# A minibinder against a Phytomonas ADF-H domain

The starting design is a 63-residue minibinder with three helices. It lays its first and third helices against the target, an ADF-H domain-containing protein from an unclassified Phytomonas.

Target sequence: MIASGITLGNDVSKAMHDVRMKHTRYAVFSINSDGKEIVTTKVGPREATYDQFIEQINLNEPCYVAFDYEYVDGPLISKLLLILWIPDTAKPRIKMLYSSSFDAFACASQGFMRVQVNEAAGLEKSEIVKYIKSHSLLKVS

Starting binder: QTEDEVYEEMYRLLTRLMREKRAAGGRASQELLDRIRNYLEANARFLDDPSILDQVIAFLAAQ

On the binder's first helix, Asp4, Tyr7 and Glu8 gather around target Pro92, and Tyr11 reaches target Ile86, Lys95, Met96 and Ser99. Target Met96 also touches binder Tyr7, Met10, Ile52 and Val56. Salt bridges join binder Glu8, Lys21 and Asp49 to target Lys95, Asp103 and Arg93, respectively.

Each trial makes a mutation in the template, meaning the best design so far, and is judged against it. All structures and changes in binding are computed, not measured.

## The middle of the first helix

Q: What is the verdict on Met10Gln in the binder?

A: Predicted to be strongly detrimental. Binder Met10 rests against target Met96, and with glutamine in its place the binder cannot be positioned reliably on the target. Glutamine is similar in length but ends in a polar amide, which probably makes it a poor partner for a methionine. The starting design remains the template.

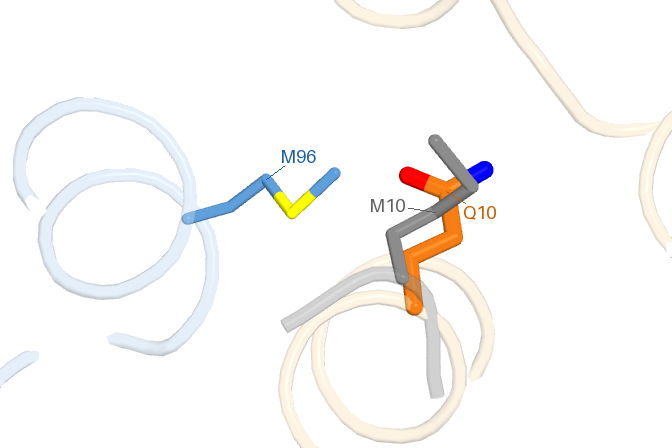
Met10Gln beside target Met96, with the old side chain in gray, the new one in orange and the target in blue. Throughout, dashed lines are the polar contacts of just the one model drawn; the description keeps to bonds found in a majority of the models.

Q: Does the binder bind the target better with Thr15Asn?

A: Yes, it is predicted to bind better. Binder Thr15 only grazes target Ser99 and Gln116, whereas asparagine hydrogen-bonds to both. Its amide reaches farther than threonine's hydroxyl, which plausibly suits this polar patch. Elsewhere, binder Gln55 gains contact with target Ile6, and binder Ala58 leaves target Ser4. The Thr15Asn design becomes the template.

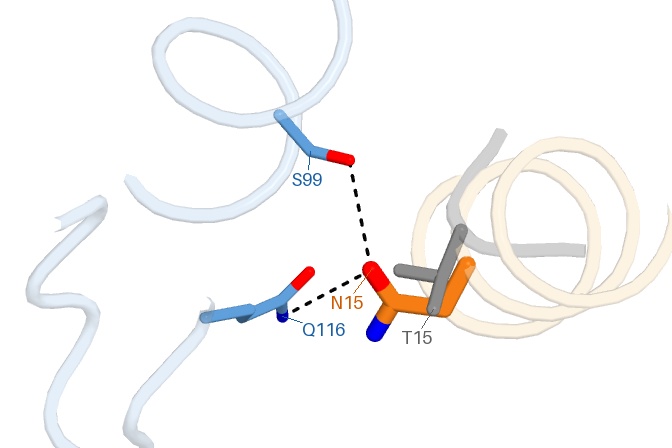
Thr15Asn with target Ser99 and Gln116.

Q: How does Tyr11Glu compare with the template?

A: It is predicted to underperform by a wide margin. Binder Tyr11 lies against target Ile86, Lys95, Met96 and Ser99 and hydrogen-bonds to target Asn118. Of these partners, glutamate keeps only Lys95 and Met96. It forms a salt bridge with that lysine, but binder Glu8 loses its own. A new charge pair apparently cannot replace the broad surface of a ring.

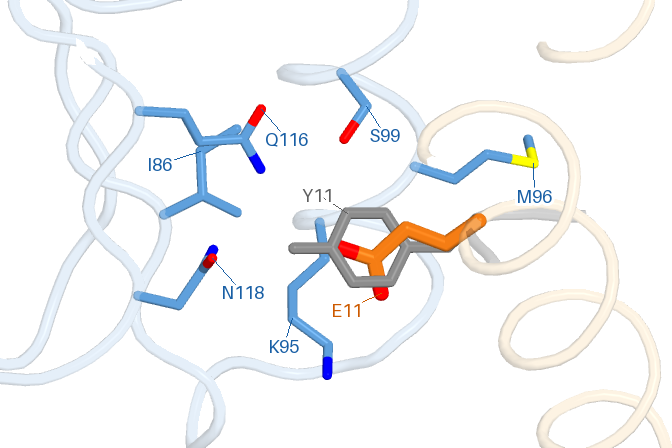
Tyr11Glu among target Ile86, Lys95, Met96, Ser99 and Asn118.

Q: Is Met10Gln an upgrade now that the template carries Asn15?

A: No, it is a large predicted downgrade. Once more, a binder whose Met10 touches target Met96 gives way to one with no dependable placement. The asparagine farther along the helix does not compensate.

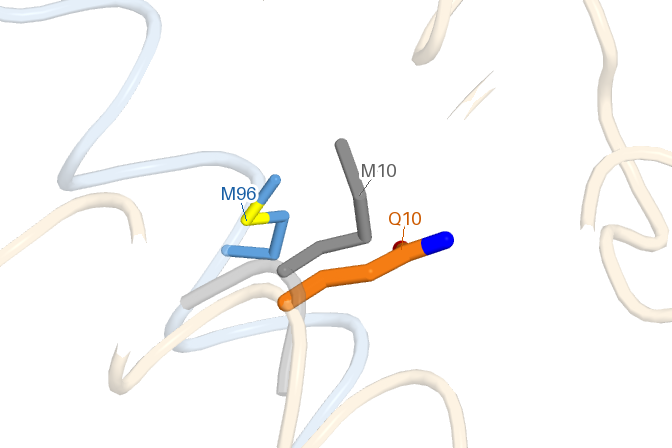
Met10Gln next to target Met96.

## Around target Lys95 and Arg93

Q: How does Glu8Asp rate as a change to the binder?

A: Most likely beneficial, with a large predicted gain. In the template, binder Glu8 forms a salt bridge with target Lys95. Aspartate, shorter by one methylene, keeps the bridge and also nestles against target Pro92. Binder Leu14 gains contact with target Met96 and Ser99, and binder Asp49 settles against target Arg93.

The shorter acid may let the binder seat more snugly. The gain comes even though binder Asn15 loses its hydrogen bonds to target Ser99 and Gln116, and binder Met18 leaves that serine. The template now carries Thr15Asn + Glu8Asp.

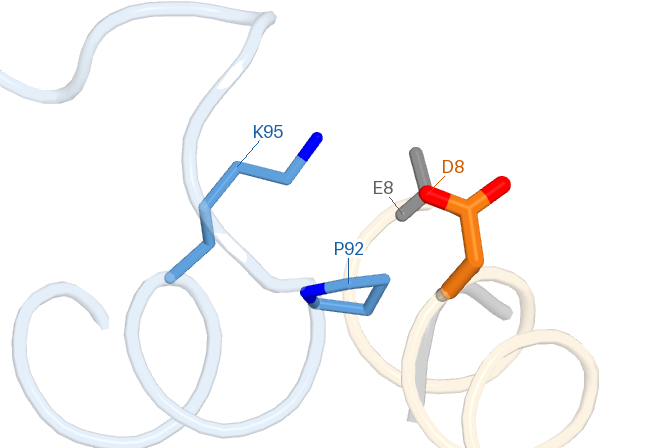
Glu8Asp with target Pro92 and Lys95.

Q: What is the verdict on Asp49Asn?

A: Strongly detrimental in the prediction. Binder Asp49, in the loop before the third helix, lies against target Arg93 and forms a salt bridge with it. Asparagine hardly reaches the arginine. Because the two side chains have nearly the same shape, the negative charge is probably what matters. The template keeps Asp49.

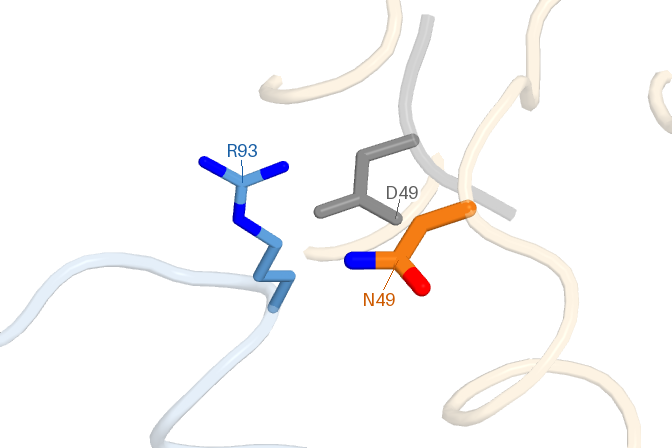
Asp49Asn beside target Arg93.

## The second helix and its loop

Q: Does the binder bind better with Glu41Ile?

A: No, it is predicted to bind worse. Position 41 is on the binder's second helix, and neither side chain makes lasting contact with the target. Elsewhere, binder Asp54 loses a salt bridge with target Lys36, and binder Gln55 loses touch with target Leu97. The effect seems indirect, and the contacts do not show how it arises.

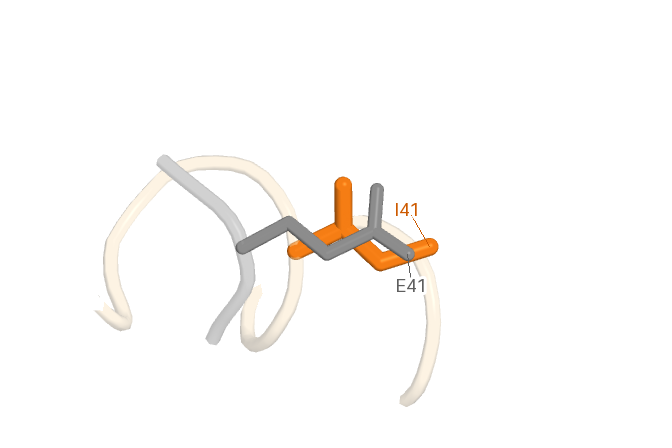
Glu41Ile, with no target residue near enough to draw.

Q: How does Leu47Phe fare against the template?

A: It is expected to underperform badly. Neither residue at this binder loop position engages the target steadily. Binder Asn15 regains its hydrogen bond to target Gln116, but binder Leu14 parts from target Ser99 and Ser100, and the bridge from binder Asp54 to target Lys36 is lost. The bulkier ring may alter how the binder's helices sit together.

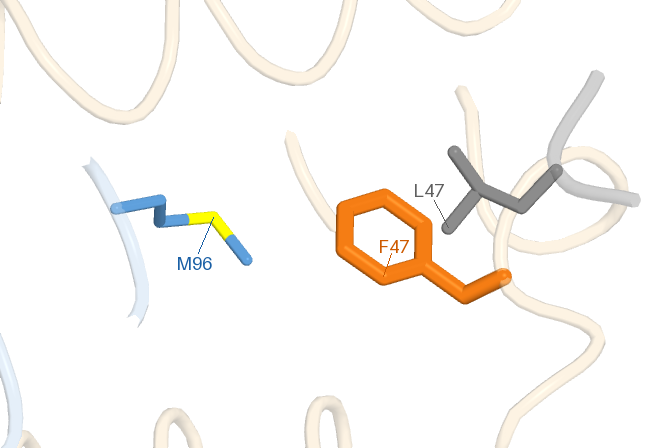
Leu47Phe near target Met96, with the old binder laid onto the new pose.

Q: Is Asn43Phe an upgrade over the template?

A: No, it is modelled as a steep downgrade. This second-helix position has no regular target partner before or after. Binder Phe59 gains contact with target Asp103, while binder Leu14 leaves target Met96 and Ser99 and binder Asp49 fits less closely against target Arg93. A large ring might disturb the binder's own structure, though the contacts leave the cause open.

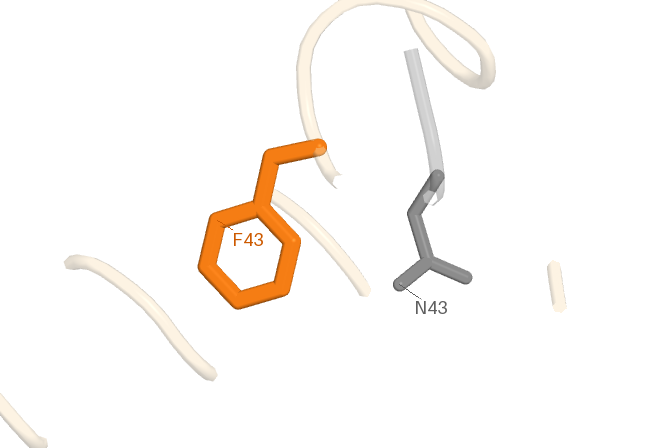
Asn43Phe, with no target residue within drawing range.

Q: How should Ala44Phe be rated?

A: Most likely harmful, with a large predicted loss. Neither alanine nor phenylalanine here holds on to the target. Yet binder Ile52 loses target Met96, binder Asp49 loosens against target Arg93, and binder Asp54 loses its bridge to target Lys36. Alanine often fits where helices approach closely, so a ring could be crowding the fold.

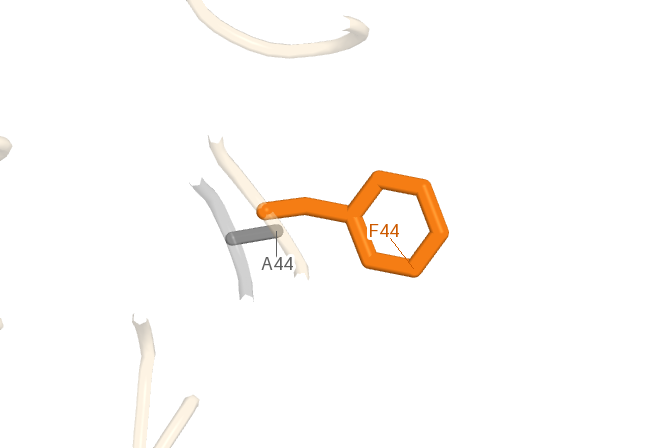
Ala44Phe, with no target residue close enough to show.

Q: What is the verdict on Leu40Lys?

A: Highly detrimental to predicted binding. Neither side chain at this second-helix site has a steady target contact. Binder Asp8 loses its bridge to target Lys95, binder Met10 leaves target Met96, and binder Tyr11 leaves target Ile86. New contacts, including a salt bridge from binder Asp4 to target Lys91, do not make up for it. The leucine may belong to the binder's core, where a charge would be costly to bury.

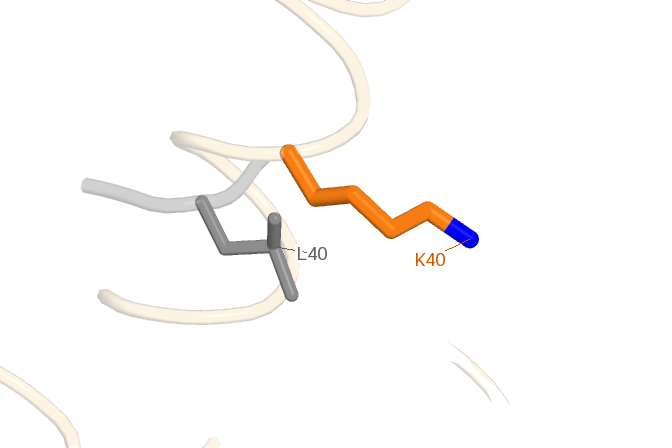
Leu40Lys, with no target residue close by to draw.

## Along the first helix

Q: Does Met10Gln improve binding in the template carrying Thr15Asn + Glu8Asp?

A: No, predicted binding is far worse. Binder Met10 still leans on target Met96, and the glutamine variant again finds no trustworthy position. The same result in three backgrounds suggests a need for nonpolar character here, whether for the interface, the fold or both.

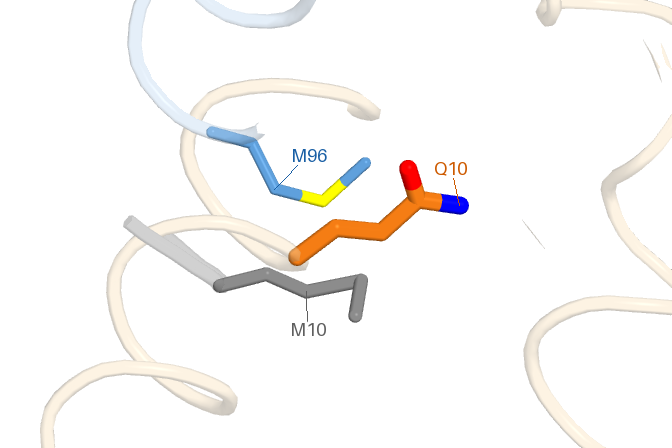
Met10Gln and the neighboring target Met96.

Q: How does Asp4Asn compare with the template?

A: It is predicted to fall far short. Both side chains touch target Pro92, so the local contact does not explain the result. Farther along, binder Asp8 loses its bridge to target Lys95, and binder Leu14 leaves target Met96 and Ser99. An acid may help by complementing this basic stretch of the target, or by stabilizing the start of the binder's helix.

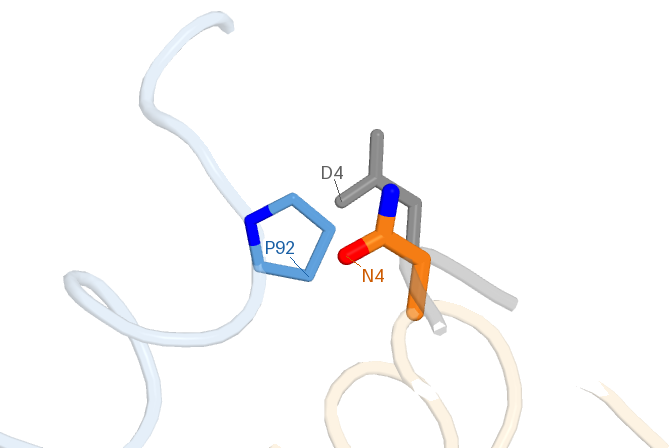
Asp4Asn beside target Pro92.

Q: Is Tyr11Glu an upgrade with binder Asp8 in place?

A: No, it remains a large predicted downgrade. This time glutamate touches target Lys95, Met96 and Ser99 and hydrogen-bonds to the serine. It still lacks tyrosine's contact with target Ile86 and its hydrogen bond to target Asn118, which again points to the ring's reach. As in the earlier Tyr11Glu trial, binder Arg22 also ends up near the like charge of target Arg114.

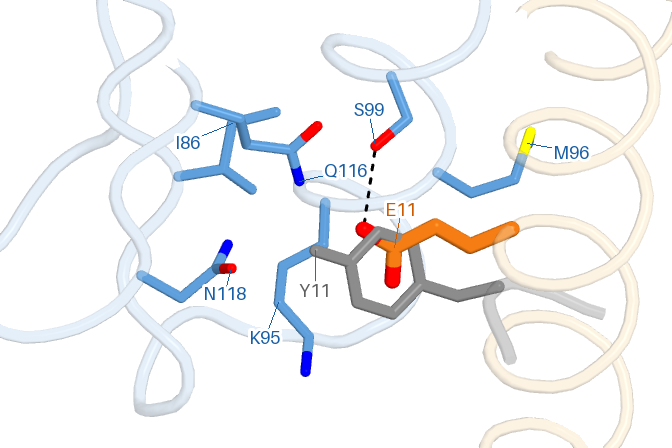
Tyr11Glu with target Ile86, Lys95, Met96, Ser99 and Asn118.

## The third helix and the patch around target Met96

Q: How does Gln55His rate?

A: Most likely harmful, and by a wide predicted margin. Binder Gln55 hydrogen-bonds to the backbone of target Ile6 and Ser100 and lies against target Ile6 and Leu97. Histidine keeps much of this and adds contact with target Gly5, but bonds to the backbone of target Gly35 in place of Ser100.

Meanwhile, binder Leu14, Asp49 and Asp54 give up contacts with target Ser99, Arg93 and Lys36, respectively. A rigid ring probably cannot reproduce the amide's bonding geometry, however well connected it looks.

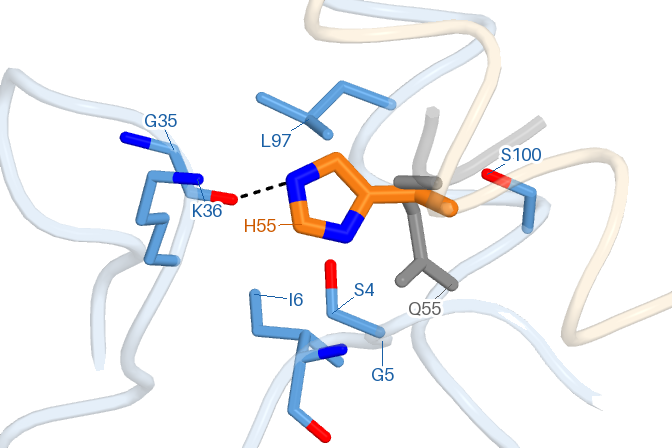
Gln55His among target Gly5, Ile6, Gly35, Leu97 and Ser100.

Q: What is the verdict on Val56Thr?

A: Computed to be very detrimental. Both binder residues touch target Met96, but threonine replaces a methyl group with a hydroxyl. Binder Ile52 loses its own contact with that methionine, and binder Leu14 and Asp49 lose contacts too, although binder Gln55 and Phe59 gain some. The likely problem is a polar group in a nonpolar cluster, even at nearly constant size.

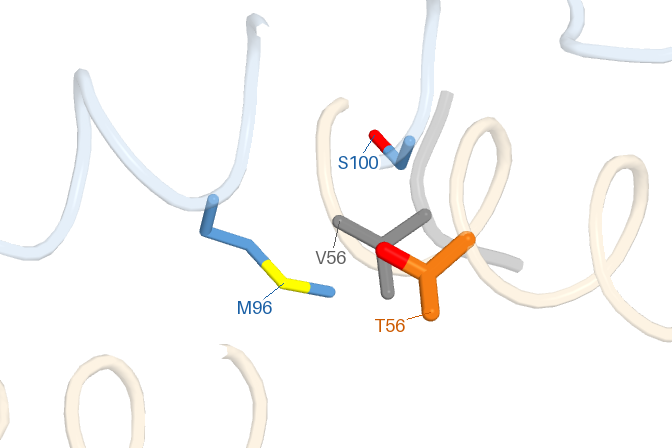
Val56Thr with target Met96 and Ser100.

Q: Does the binder bind better with Tyr11Gln?

A: No, it is expected to bind much worse. Glutamine touches target Lys95 and Met96 and hydrogen-bonds to target Ser99 and the Met96 backbone. Like glutamate, it misses target Ile86 and Asn118, which tyrosine reaches. Since a neutral replacement also does poorly, loss of the ring is a better explanation at this position than added charge.

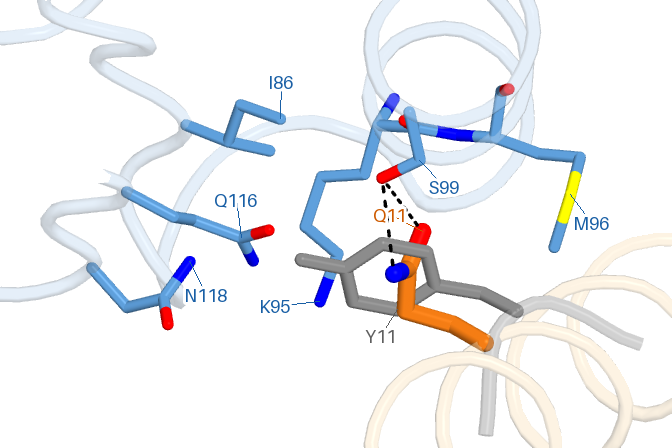
Tyr11Gln among target Ile86, Lys95, Met96, Ser99 and Asn118.

Q: Is Gln55Glu an upgrade over the template?

A: No, it is a major predicted downgrade. Glutamate forms a salt bridge with target Lys36 but abandons glutamine's contacts with target Ile6, Leu97 and Ser100. The whole binder shifts, and its Met10 and Tyr11 lose target Met96 and Ile86, respectively. A carboxylate cannot donate hydrogen bonds as an amide does, so here too glutamine's particular bonding pattern seems to matter.

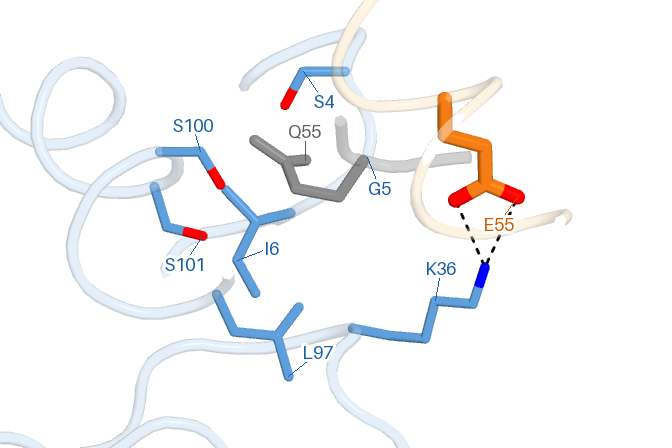
Gln55Glu with target Ile6, Lys36, Leu97 and Ser100.

## The whole interface

The best design carries Thr15Asn + Glu8Asp. It is predicted to bind far better than the start, and its interface is modelled with confidence.

Final binder: QTEDEVYDEMYRLLNRLMREKRAAGGRASQELLDRIRNYLEANARFLDDPSILDQVIAFLAAQ

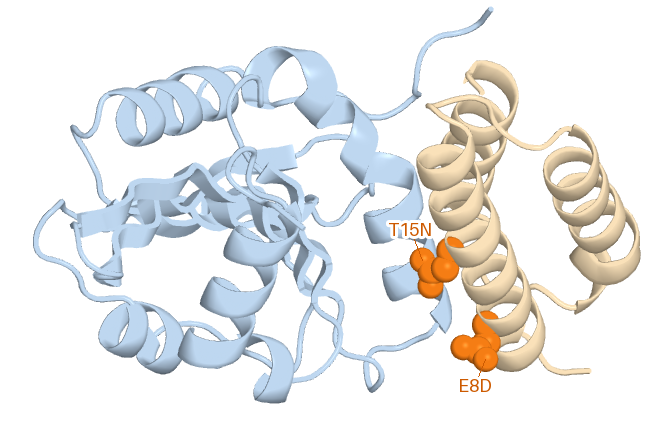
The final complex, with the target in pale blue, the binder in pale orange and the side chains changed by Thr15Asn + Glu8Asp as orange spheres.

The predictions favor a nonpolar cluster around target Met96, supplied by binder Met10, Leu14, Ile52 and Val56. Beside it they favor tyrosine at binder position 11, long enough to reach target Ile86 and Asn118. Binder Tyr7 and Phe59 flank the cluster, though neither is tested.

Near target Pro92, Arg93 and Lys95, they favor short acids, with aspartate at binder positions 4, 8 and 49. Binder Asp54 adds a salt bridge to target Lys36, and glutamine is preferred at binder position 55, where it bonds to the target's backbone. Binder Asn15 helps when introduced, but its hydrogen bonds do not persist in the final design, so its contribution there is uncertain.

The predictions disfavor polar replacements at binder positions 10 and 56, removing the ring at 11, neutralizing 4 or 49, and trading a well-fitted side chain for a new salt bridge. They also advise care away from the interface, where phenylalanine at binder position 43, 44 or 47, lysine at 40 and isoleucine at 41 each weaken computed binding without steadily touching the target.